Client: The target is methylated-DNA--[protein]-cysteine S-methyltransferase.

Target sequence: MNSFYESCYKVLKKVPKGKVTTYKEIARALGSKAYRAVGTAMNKNPYAPIVPCHRVINSNGELGGFASGLKNKIKILKSEGIEIKNNKIDLNKYFYKLK

Starting minibinder: MSREERRKALKELLKDPKYKRIVEIAEKSGSIEKQKRKFKKLESEKYRKNLKEIAELAIKSVEEIDPEVMPPSDLASYALMSEYLAKLIVEEEQ

Predicted starting complex, target first:
Amino acid sequence: MNSFYESCYKVLKKVPKGKVTTYKEIARALGSKAYRAVGTAMNKNPYAPIVPCHRVINSNGELGGFASGLKNKIKILKSEGIEIKNNKIDLNKYFYKLK
Amino acid sequence: MSREERRKALKELLKDPKYKRIVEIAEKSGSIEKQKRKFKKLESEKYRKNLKEIAELAIKSVEEIDPEVMPPSDLASYALMSEYLAKLIVEEEQ
């Protein structure tokens, strides 16, 4: 098990239903600039959906990738009460700061 | 959550009607067998870190999961992990 991935999961599990975080924010919380490695950690998440990798998006508000496909990510996020317009989420409304 | 509360809650999770619905959908979709291969890989990596924290999240997650929305592959992963955690924590921490 990659220890960097486990660190990502440890901070990600704190993001509540109805909120999102970003790859950049997870990296920042870990003191790292390795946001692509964070993306890989999300894709390999062995604890999904318990550790909520569907709640991780790009810092520009775009949804990013998802292991089971973008359509599924949209469905889950909408079911959690998050508004999605033009495949973007308003981070001013839904961003959860890690700490 | 105390050790005993967590053990009891995991046992009760497996009996929860919503959990049973999750398993039913995952089985009907054929996702259980597909996800078993990924799950065995996780076991072979001897992952044991944070089992108590993951178990507590699994217990909370049953209320957050909508079985009609969550992808069957994720439902299967949840079911396999929850069953594994219940067996491991209940049987080994007895």
């Amino acid at each position: 098990m990659n220890s960097f991935y486990e660190s990502c999961y440890k901070v990600l599990k704190k993001v509540p239903k109805g909120k999102v975080t970003t790859y950049k924010e997870i990296a920042r919380a870990l003191g790292s600039k390795a946001y692509r490695a964070v993306g890989t950690a999300m894709n390999k998440n062995p604890y999904a959906p318990i550790v909520p990798c569907h709640r991780v998006i790009n810092s520009n508000g775009e949804l990013g990738g998802f292991a089971s496909g973008l359509k599924n990510k949209i469905k889950i996020l909408k079911s959690e009460g998050i508004e999605i317009k033009n495949n973007k989420i308003d981070l001013n409304k839904y961003f959860y700061k890690l700490k | 959550m105390s050790r005993e509360e967590r053990r009891k809650a995991l046992k009760e999770l497996l009996k929860d009607p919503k959990y049973k619905r999750i398993v039913e959908i995952a089985e009907k979709s054929g996702s259980i067998e597909k996800q078993k291969r990924k799950f065995k890989k996780l076991e072979s990596e001897k992952y044991r870190k944070n089992l108590k924290e993951i178990a507590e999240l699994a217990i909370k997650s049953v209320e957050e999961i909508d079985p009609e929305v969550m992808p069957p592959s994720d439902l299967a992963s949840y079911a396999l992990m929850s069953e594994y955690l219940a067996k491991l924590i209940v049987e080994e921490e007895q």

Consultant: All structures and binding effects here are computed, and would take experiments to confirm.

Client: The first variant changes binder valine 69 to tryptophan and aspartate 74 to lysine. Val69 rests against target Lys75 and Ser79, Asp74 against target Pro49. What happens?

Consultant: Predicted affinity falls sharply. No reliable bound arrangement emerges. Tryptophan's bulk or the charge reversal could be responsible, and the starting sequence remains the working design.

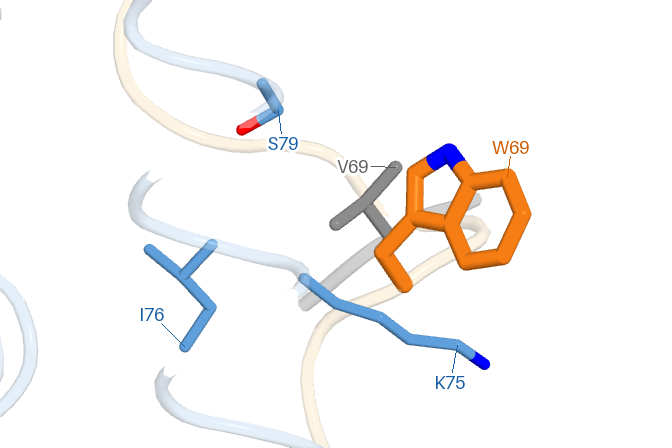
Binder valine 69 to tryptophan, old side chain gray and new orange, with target Lys75, Ile76 and Ser79 in blue. These views use one predicted model apiece and draw its polar contacts as dashes; only those that persist from model to model count as bonds in the text.

Client: What about arginine 7 to glutamate with methionine 70 to glutamate? Arg7 has no stable partner, while loop residue Met70 touches target Pro49 and Ile76.

Consultant: The pair is predicted to be very harmful. The complex cannot be modelled confidently, possibly because a charge suits that nonpolar patch poorly.

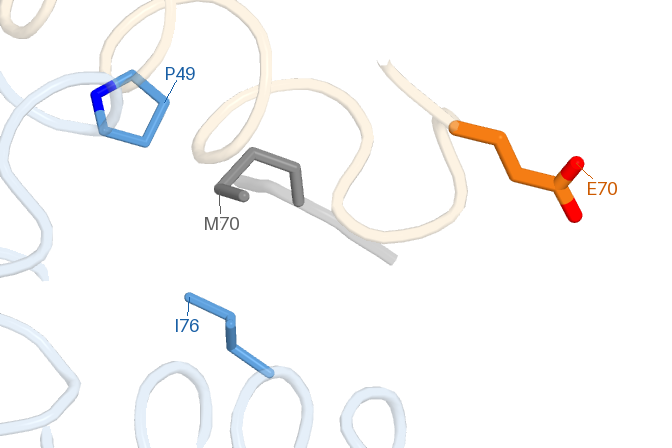
Methionine 70 to glutamate, overlaid on the earlier pose, with target Pro49 and Ile76.

Client: And serine 61 to asparagine, in helix 4? The serine just grazes target Ile50.

Consultant: The predicted effect is positive, so Asn61 enters the working design. It makes no lasting target contact, leaving the gain unexplained.

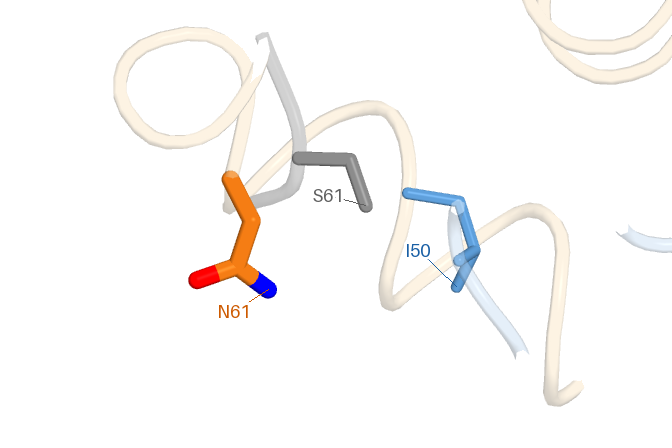
Serine 61 to asparagine, beside target Ile50.

Client: Next come alanine 58 to valine, isoleucine 65 to aspartate and aspartate 74 to tyrosine. On the target, the first touches Ile50, the second Pro49, and the third Ala48 and Pro49.

Consultant: This variant underperforms in silico. Val58 keeps its partner, Asp65 forms a salt bridge with target Lys17, and Tyr74 meets target Pro49 and Ile76. However, binder Val69 and Met70 lose Ile76, so disturbed nonpolar packing may outweigh the additions.

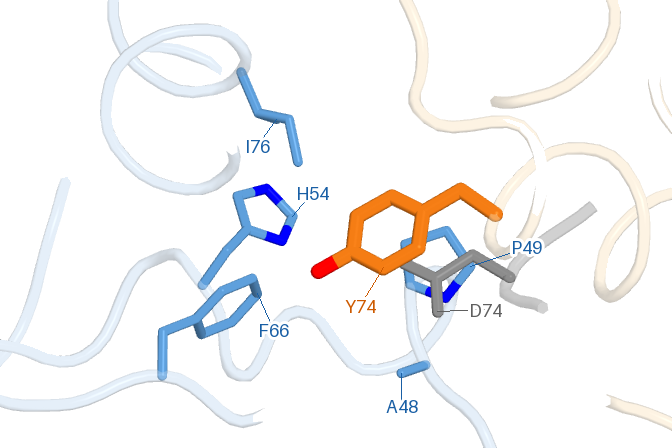
Aspartate 74 to tyrosine, with target Ala48, Pro49 and Ile76.

Client: How about leucine 42 to methionine and isoleucine 65 to glutamate? Leu42, in helix 3, lies against target Pro46 and Tyr47, and Ile65 against target Pro49.

Consultant: They are predicted to weaken binding. Met42 retains only Pro46, and Glu65 hardly reaches Pro49. New hydrogen bonds appear elsewhere, but apparently cannot make up for the lost packing.

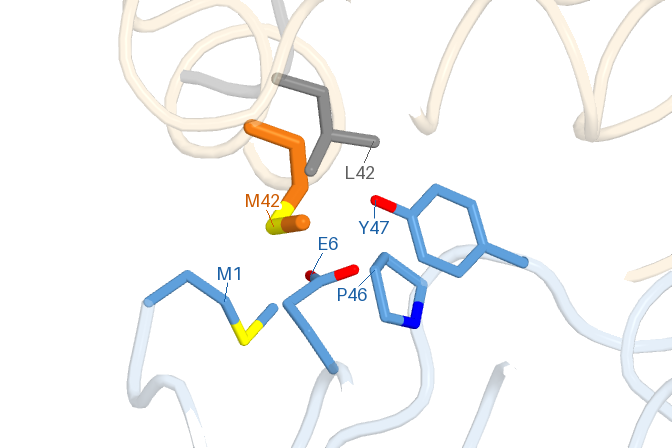
Leucine 42 to methionine, with target Pro46 and Tyr47.

Client: Take glutamate 53 to aspartate, leucine 57 to glutamine and proline 71 to serine. Glu53 forms a salt bridge with target Lys13, Leu57 touches target Lys13 and Ile50, and Pro71 meets target Asn72 and Ile76.

Consultant: Predicted affinity falls. Gln57 keeps both neighbours, but the shorter Asp53 loses the salt bridge and Ser71 has no stable contact. Either loss could matter.

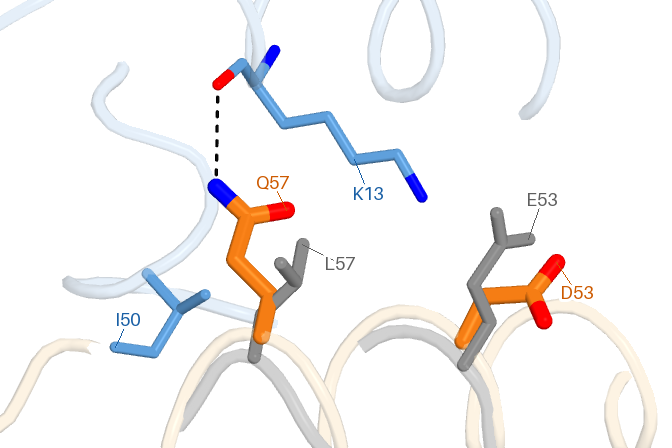
Leucine 57 to glutamine and glutamate 53 to aspartate, with target Lys13 and Ile50.

Client: What of lysine 38 to arginine, glutamate 45 to lysine and methionine 70 to tyrosine? Of these, only Met70 consistently touches the target, at Pro49 and Ile76.

Consultant: Together they are predicted to be helpful, and all three carry forward. Arg38, in helix 3, hydrogen-bonds to the backbone of target Lys44 and Asn45. Tyr70 keeps methionine's partners, and binder Lys45 has none. Arginine's multiple hydrogen-bond donors plausibly help, though its contribution is not isolated.

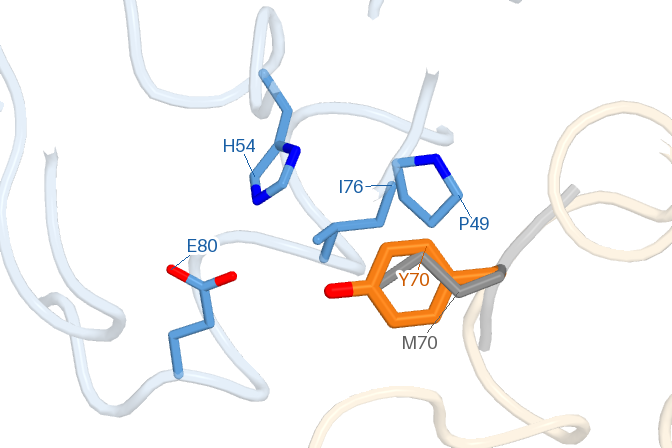
Methionine 70 to tyrosine, with target Pro49, His54, Ile76 and Glu80.

Client: Then arginine 38 to glutamine with valine 69 to lysine? Arg38 makes those backbone bonds, and Val69 sits against target Lys75, Ile76 and Ser79.

Consultant: The predicted effect is negative. Gln38 trades the bonds for contact with target Pro46, while Lys69 hydrogen-bonds to Ser79 but leaves the other two. Both positions seem to give up more than they gain.

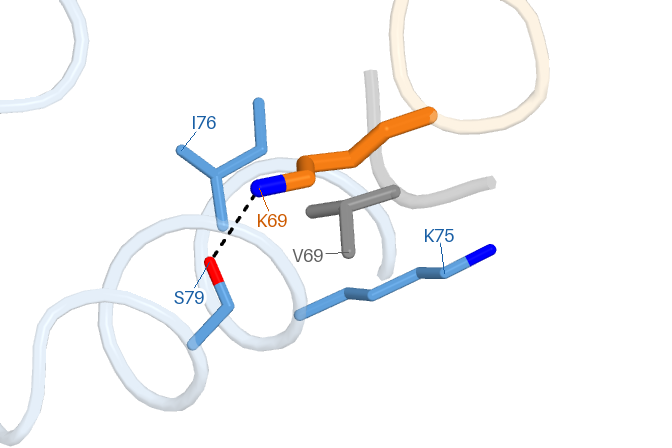
Valine 69 to lysine, with target Lys75, Ile76 and Ser79.

Client: Consider leucine 42 to alanine, asparagine 50 to glutamine and methionine 81 to isoleucine. Leu42 touches target Pro46 and Tyr47, Asn50 hydrogen-bonds to target Glu6, and Met81, in helix 5, meets target Tyr47 and Ile50.

Consultant: Predicted affinity rises, making this the working design. Ala42 and Ile81 keep the same partners. The longer Gln50 adds a bond to Glu6's backbone and contact with target Lys10, while binder Arg38 reaches the backbone of target Asn43. This wider polar network may explain the gain.

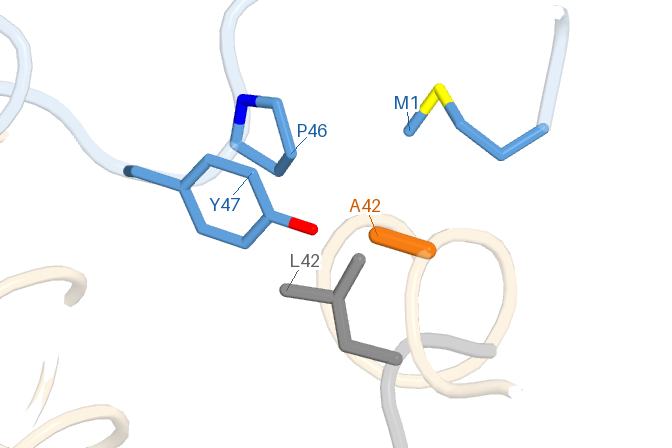
Leucine 42 to alanine, with target Met1, Pro46 and Tyr47.

Client: And glutamate 68 to arginine with aspartate 74 to histidine? Glu68's backbone hydrogen-bonds to target Lys75, and Asp74 touches target Pro49.

Consultant: They are predicted to be harmless, with no clear benefit, so neither is kept. His74 adds contacts with target Ala48 and Phe66. Arg68 preserves the bond, presumably because a backbone interaction depends little on the side chain.

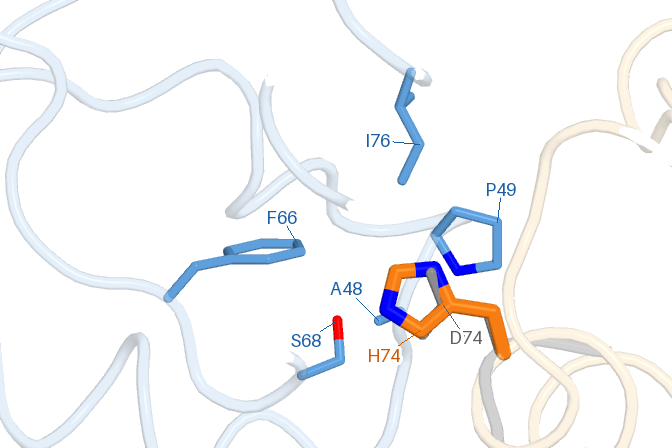
Aspartate 74 to histidine, with target Ala48, Pro49 and Phe66.

Client: What about arginine 38 to phenylalanine, glutamine 50 to threonine and aspartate 74 to glutamate? Arg38 bonds to the target backbone from Asn43 to Asn45, Gln50 bonds to target Glu6, and Asp74 touches target Pro49.

Consultant: The combination is predicted to weaken binding. Phe38 lies against target Asn45 and Pro46, Thr50 scarcely reaches Glu6, and Glu74 adds target Ala48. Losing hydrogen bonds at both 38 and 50 is the likely cost.

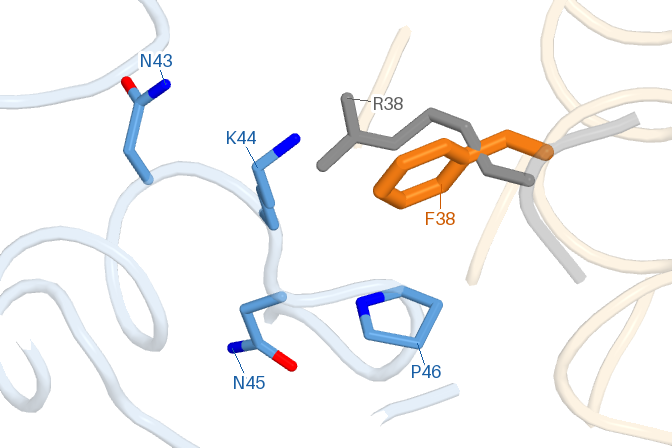
Arginine 38 to phenylalanine, with target Asn43 through Pro46.

Client: Now phenylalanine 39 to tyrosine, isoleucine 54 to valine and alanine 58 to valine. Ile54, in helix 4, spans target Tyr47, Ile50 and Val51; binder Phe39 shares that tyrosine and Ala58 that isoleucine.

Consultant: This variant underperforms badly in silico. Tyr39 bonds to the backbone of target Pro46, but both valines touch only target Ile50, and binder Arg38 loses two backbone partners. Even conservative mutations may shift a closely fitted interface.

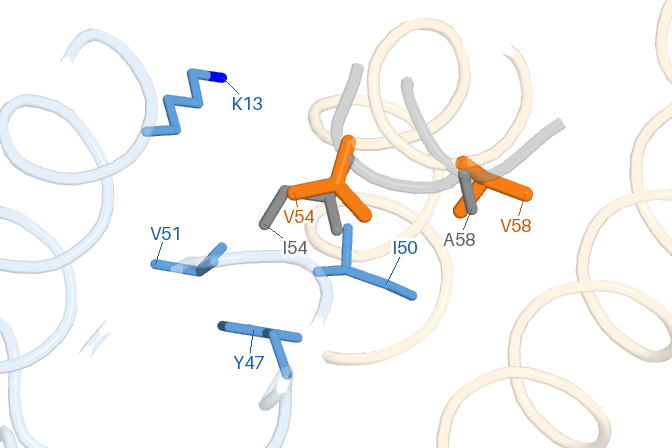
Isoleucine 54 to valine and alanine 58 to valine, with target Tyr47, Ile50 and Val51.

Client: How do isoleucine 65 to valine and serine 82 to isoleucine fare? Loop residue Ile65 now only brushes target Pro49 and Ile50, and Ser82 has no regular partner.

Consultant: They are predicted to strengthen binding, and both join the working design. Val65 settles against Pro49, perhaps fitting better. Ile82 makes no stable target contact, so any contribution is probably indirect.

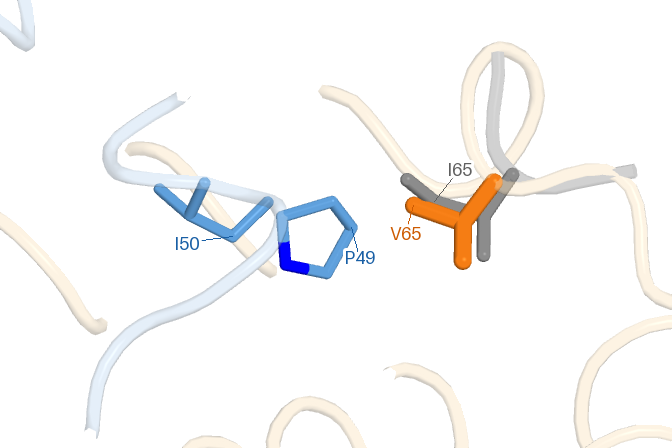
Isoleucine 65 to valine, with target Pro49 and Ile50.

Client: Next are alanine 42 to proline, alanine 58 to lysine and valine 69 to leucine. On the target, the first touches Pro46 and Tyr47, the second Ile50, and the third Lys75, Ile76 and Ser79.

Consultant: The predicted effect is strongly negative. With no dependable pose, the reasons are guesses: proline may distort helix 3, lysine may crowd a nonpolar surface, or leucine may fit poorly.

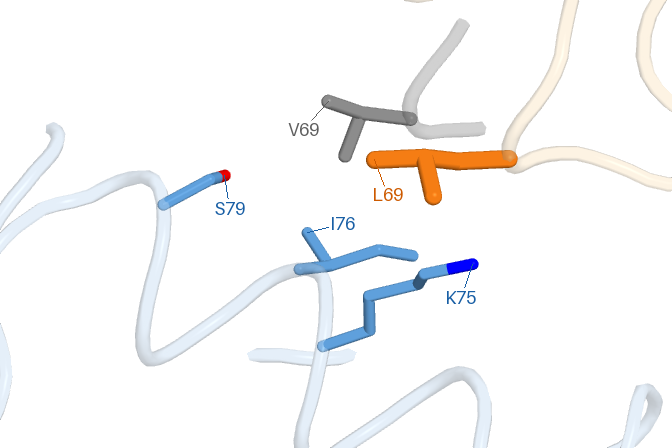
Valine 69 to leucine, with target Lys75, Ile76 and Ser79.

Client: And arginine 38 to isoleucine, tyrosine 47 to phenylalanine and alanine 58 to valine? Arg38 bonds to target Asn43's backbone, the binder's own Tyr47 bonds to target Ser3's backbone, and Ala58 touches target Ile50.

Consultant: Predicted affinity falls steeply. Ile38 and Phe47 both lie against target Pro46, with Phe47 also meeting target Tyr47, and Val58 keeps its partner. None of these side chains can hydrogen-bond, so the lost backbone anchors probably contribute.

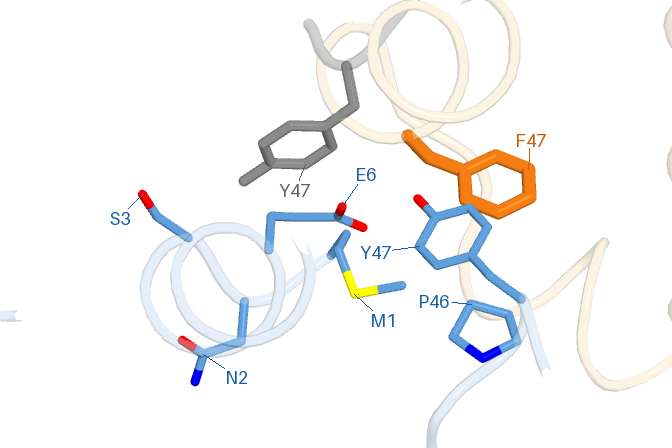
Binder tyrosine 47 to phenylalanine, with target Ser3, Glu6, Pro46 and Tyr47.

Client: What about isoleucine 54 to alanine alone? Ile54 still covers target Tyr47, Ile50 and Val51.

Consultant: It is predicted to be very harmful. Ala54 retains only the tyrosine, binder Phe39 loses that same residue, and binder Gln50 loses its bonds to target Glu6. Isoleucine's bulk appears both to fill this patch and to position neighbouring contacts.

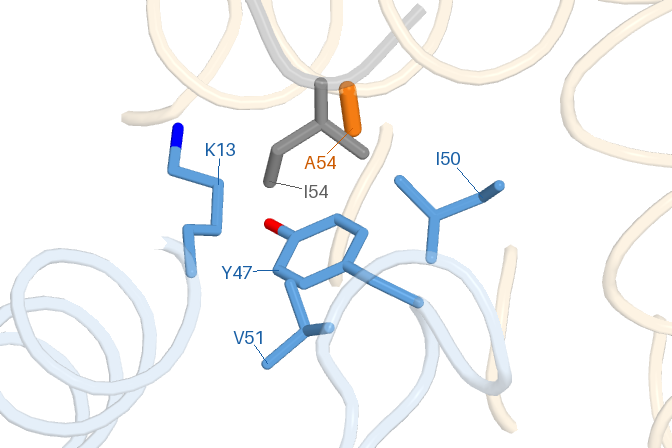
Isoleucine 54 to alanine, with target Tyr47, Ile50 and Val51.

Client: Which design is best overall?

Consultant: The working design carrying Arg38, Ala42, Lys45, Gln50, Asn61, Val65, Tyr70, Ile81 and Ile82. It far outperforms the start in silico, with a confidently predicted interface.

Final sequence: MSREERRKALKELLKDPKYKRIVEIAEKSGSIEKQKRRFKKAESKKYRKQLKEIAELAIKNVEEVDPEVYPPSDLASYALIIEYLAKLIVEEEQ

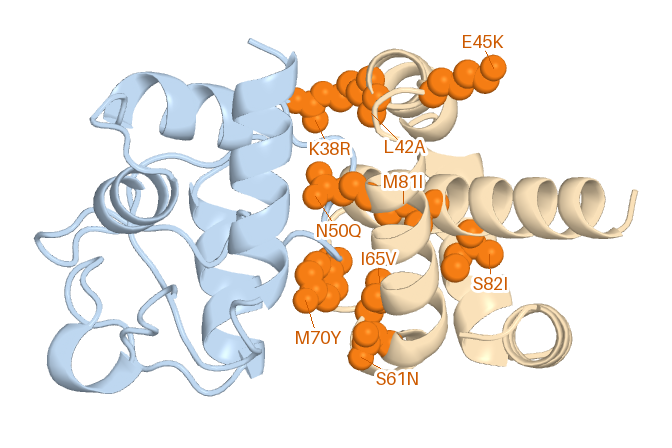
The final complex, target pale blue and binder pale orange, with mutated side chains as orange spheres.

Client: So what does this target want from a binder?

Consultant: The predictions favor nonpolar coverage of the target loop from Pro46 to Val51. Binder Ile54 has the clearest support, accompanied by Phe39, Leu57, Val65, Ile81 and small alanines at 42 and 58. Binder Val69, Tyr70 and Pro71 extend this surface onto the target helix around Ile76.

At the edges, they favor polar side chains with reach: binder Arg38 and Tyr47 for the target backbone, Gln50 for target Glu6, and Glu53 for target Lys13.

They disfavor shrinking binder position 54, enlarging 58, placing charges at 65, 69 or 70, and removing the polar anchors. Only the warning at 54 rests on a single mutation; the others are inferred from combinations.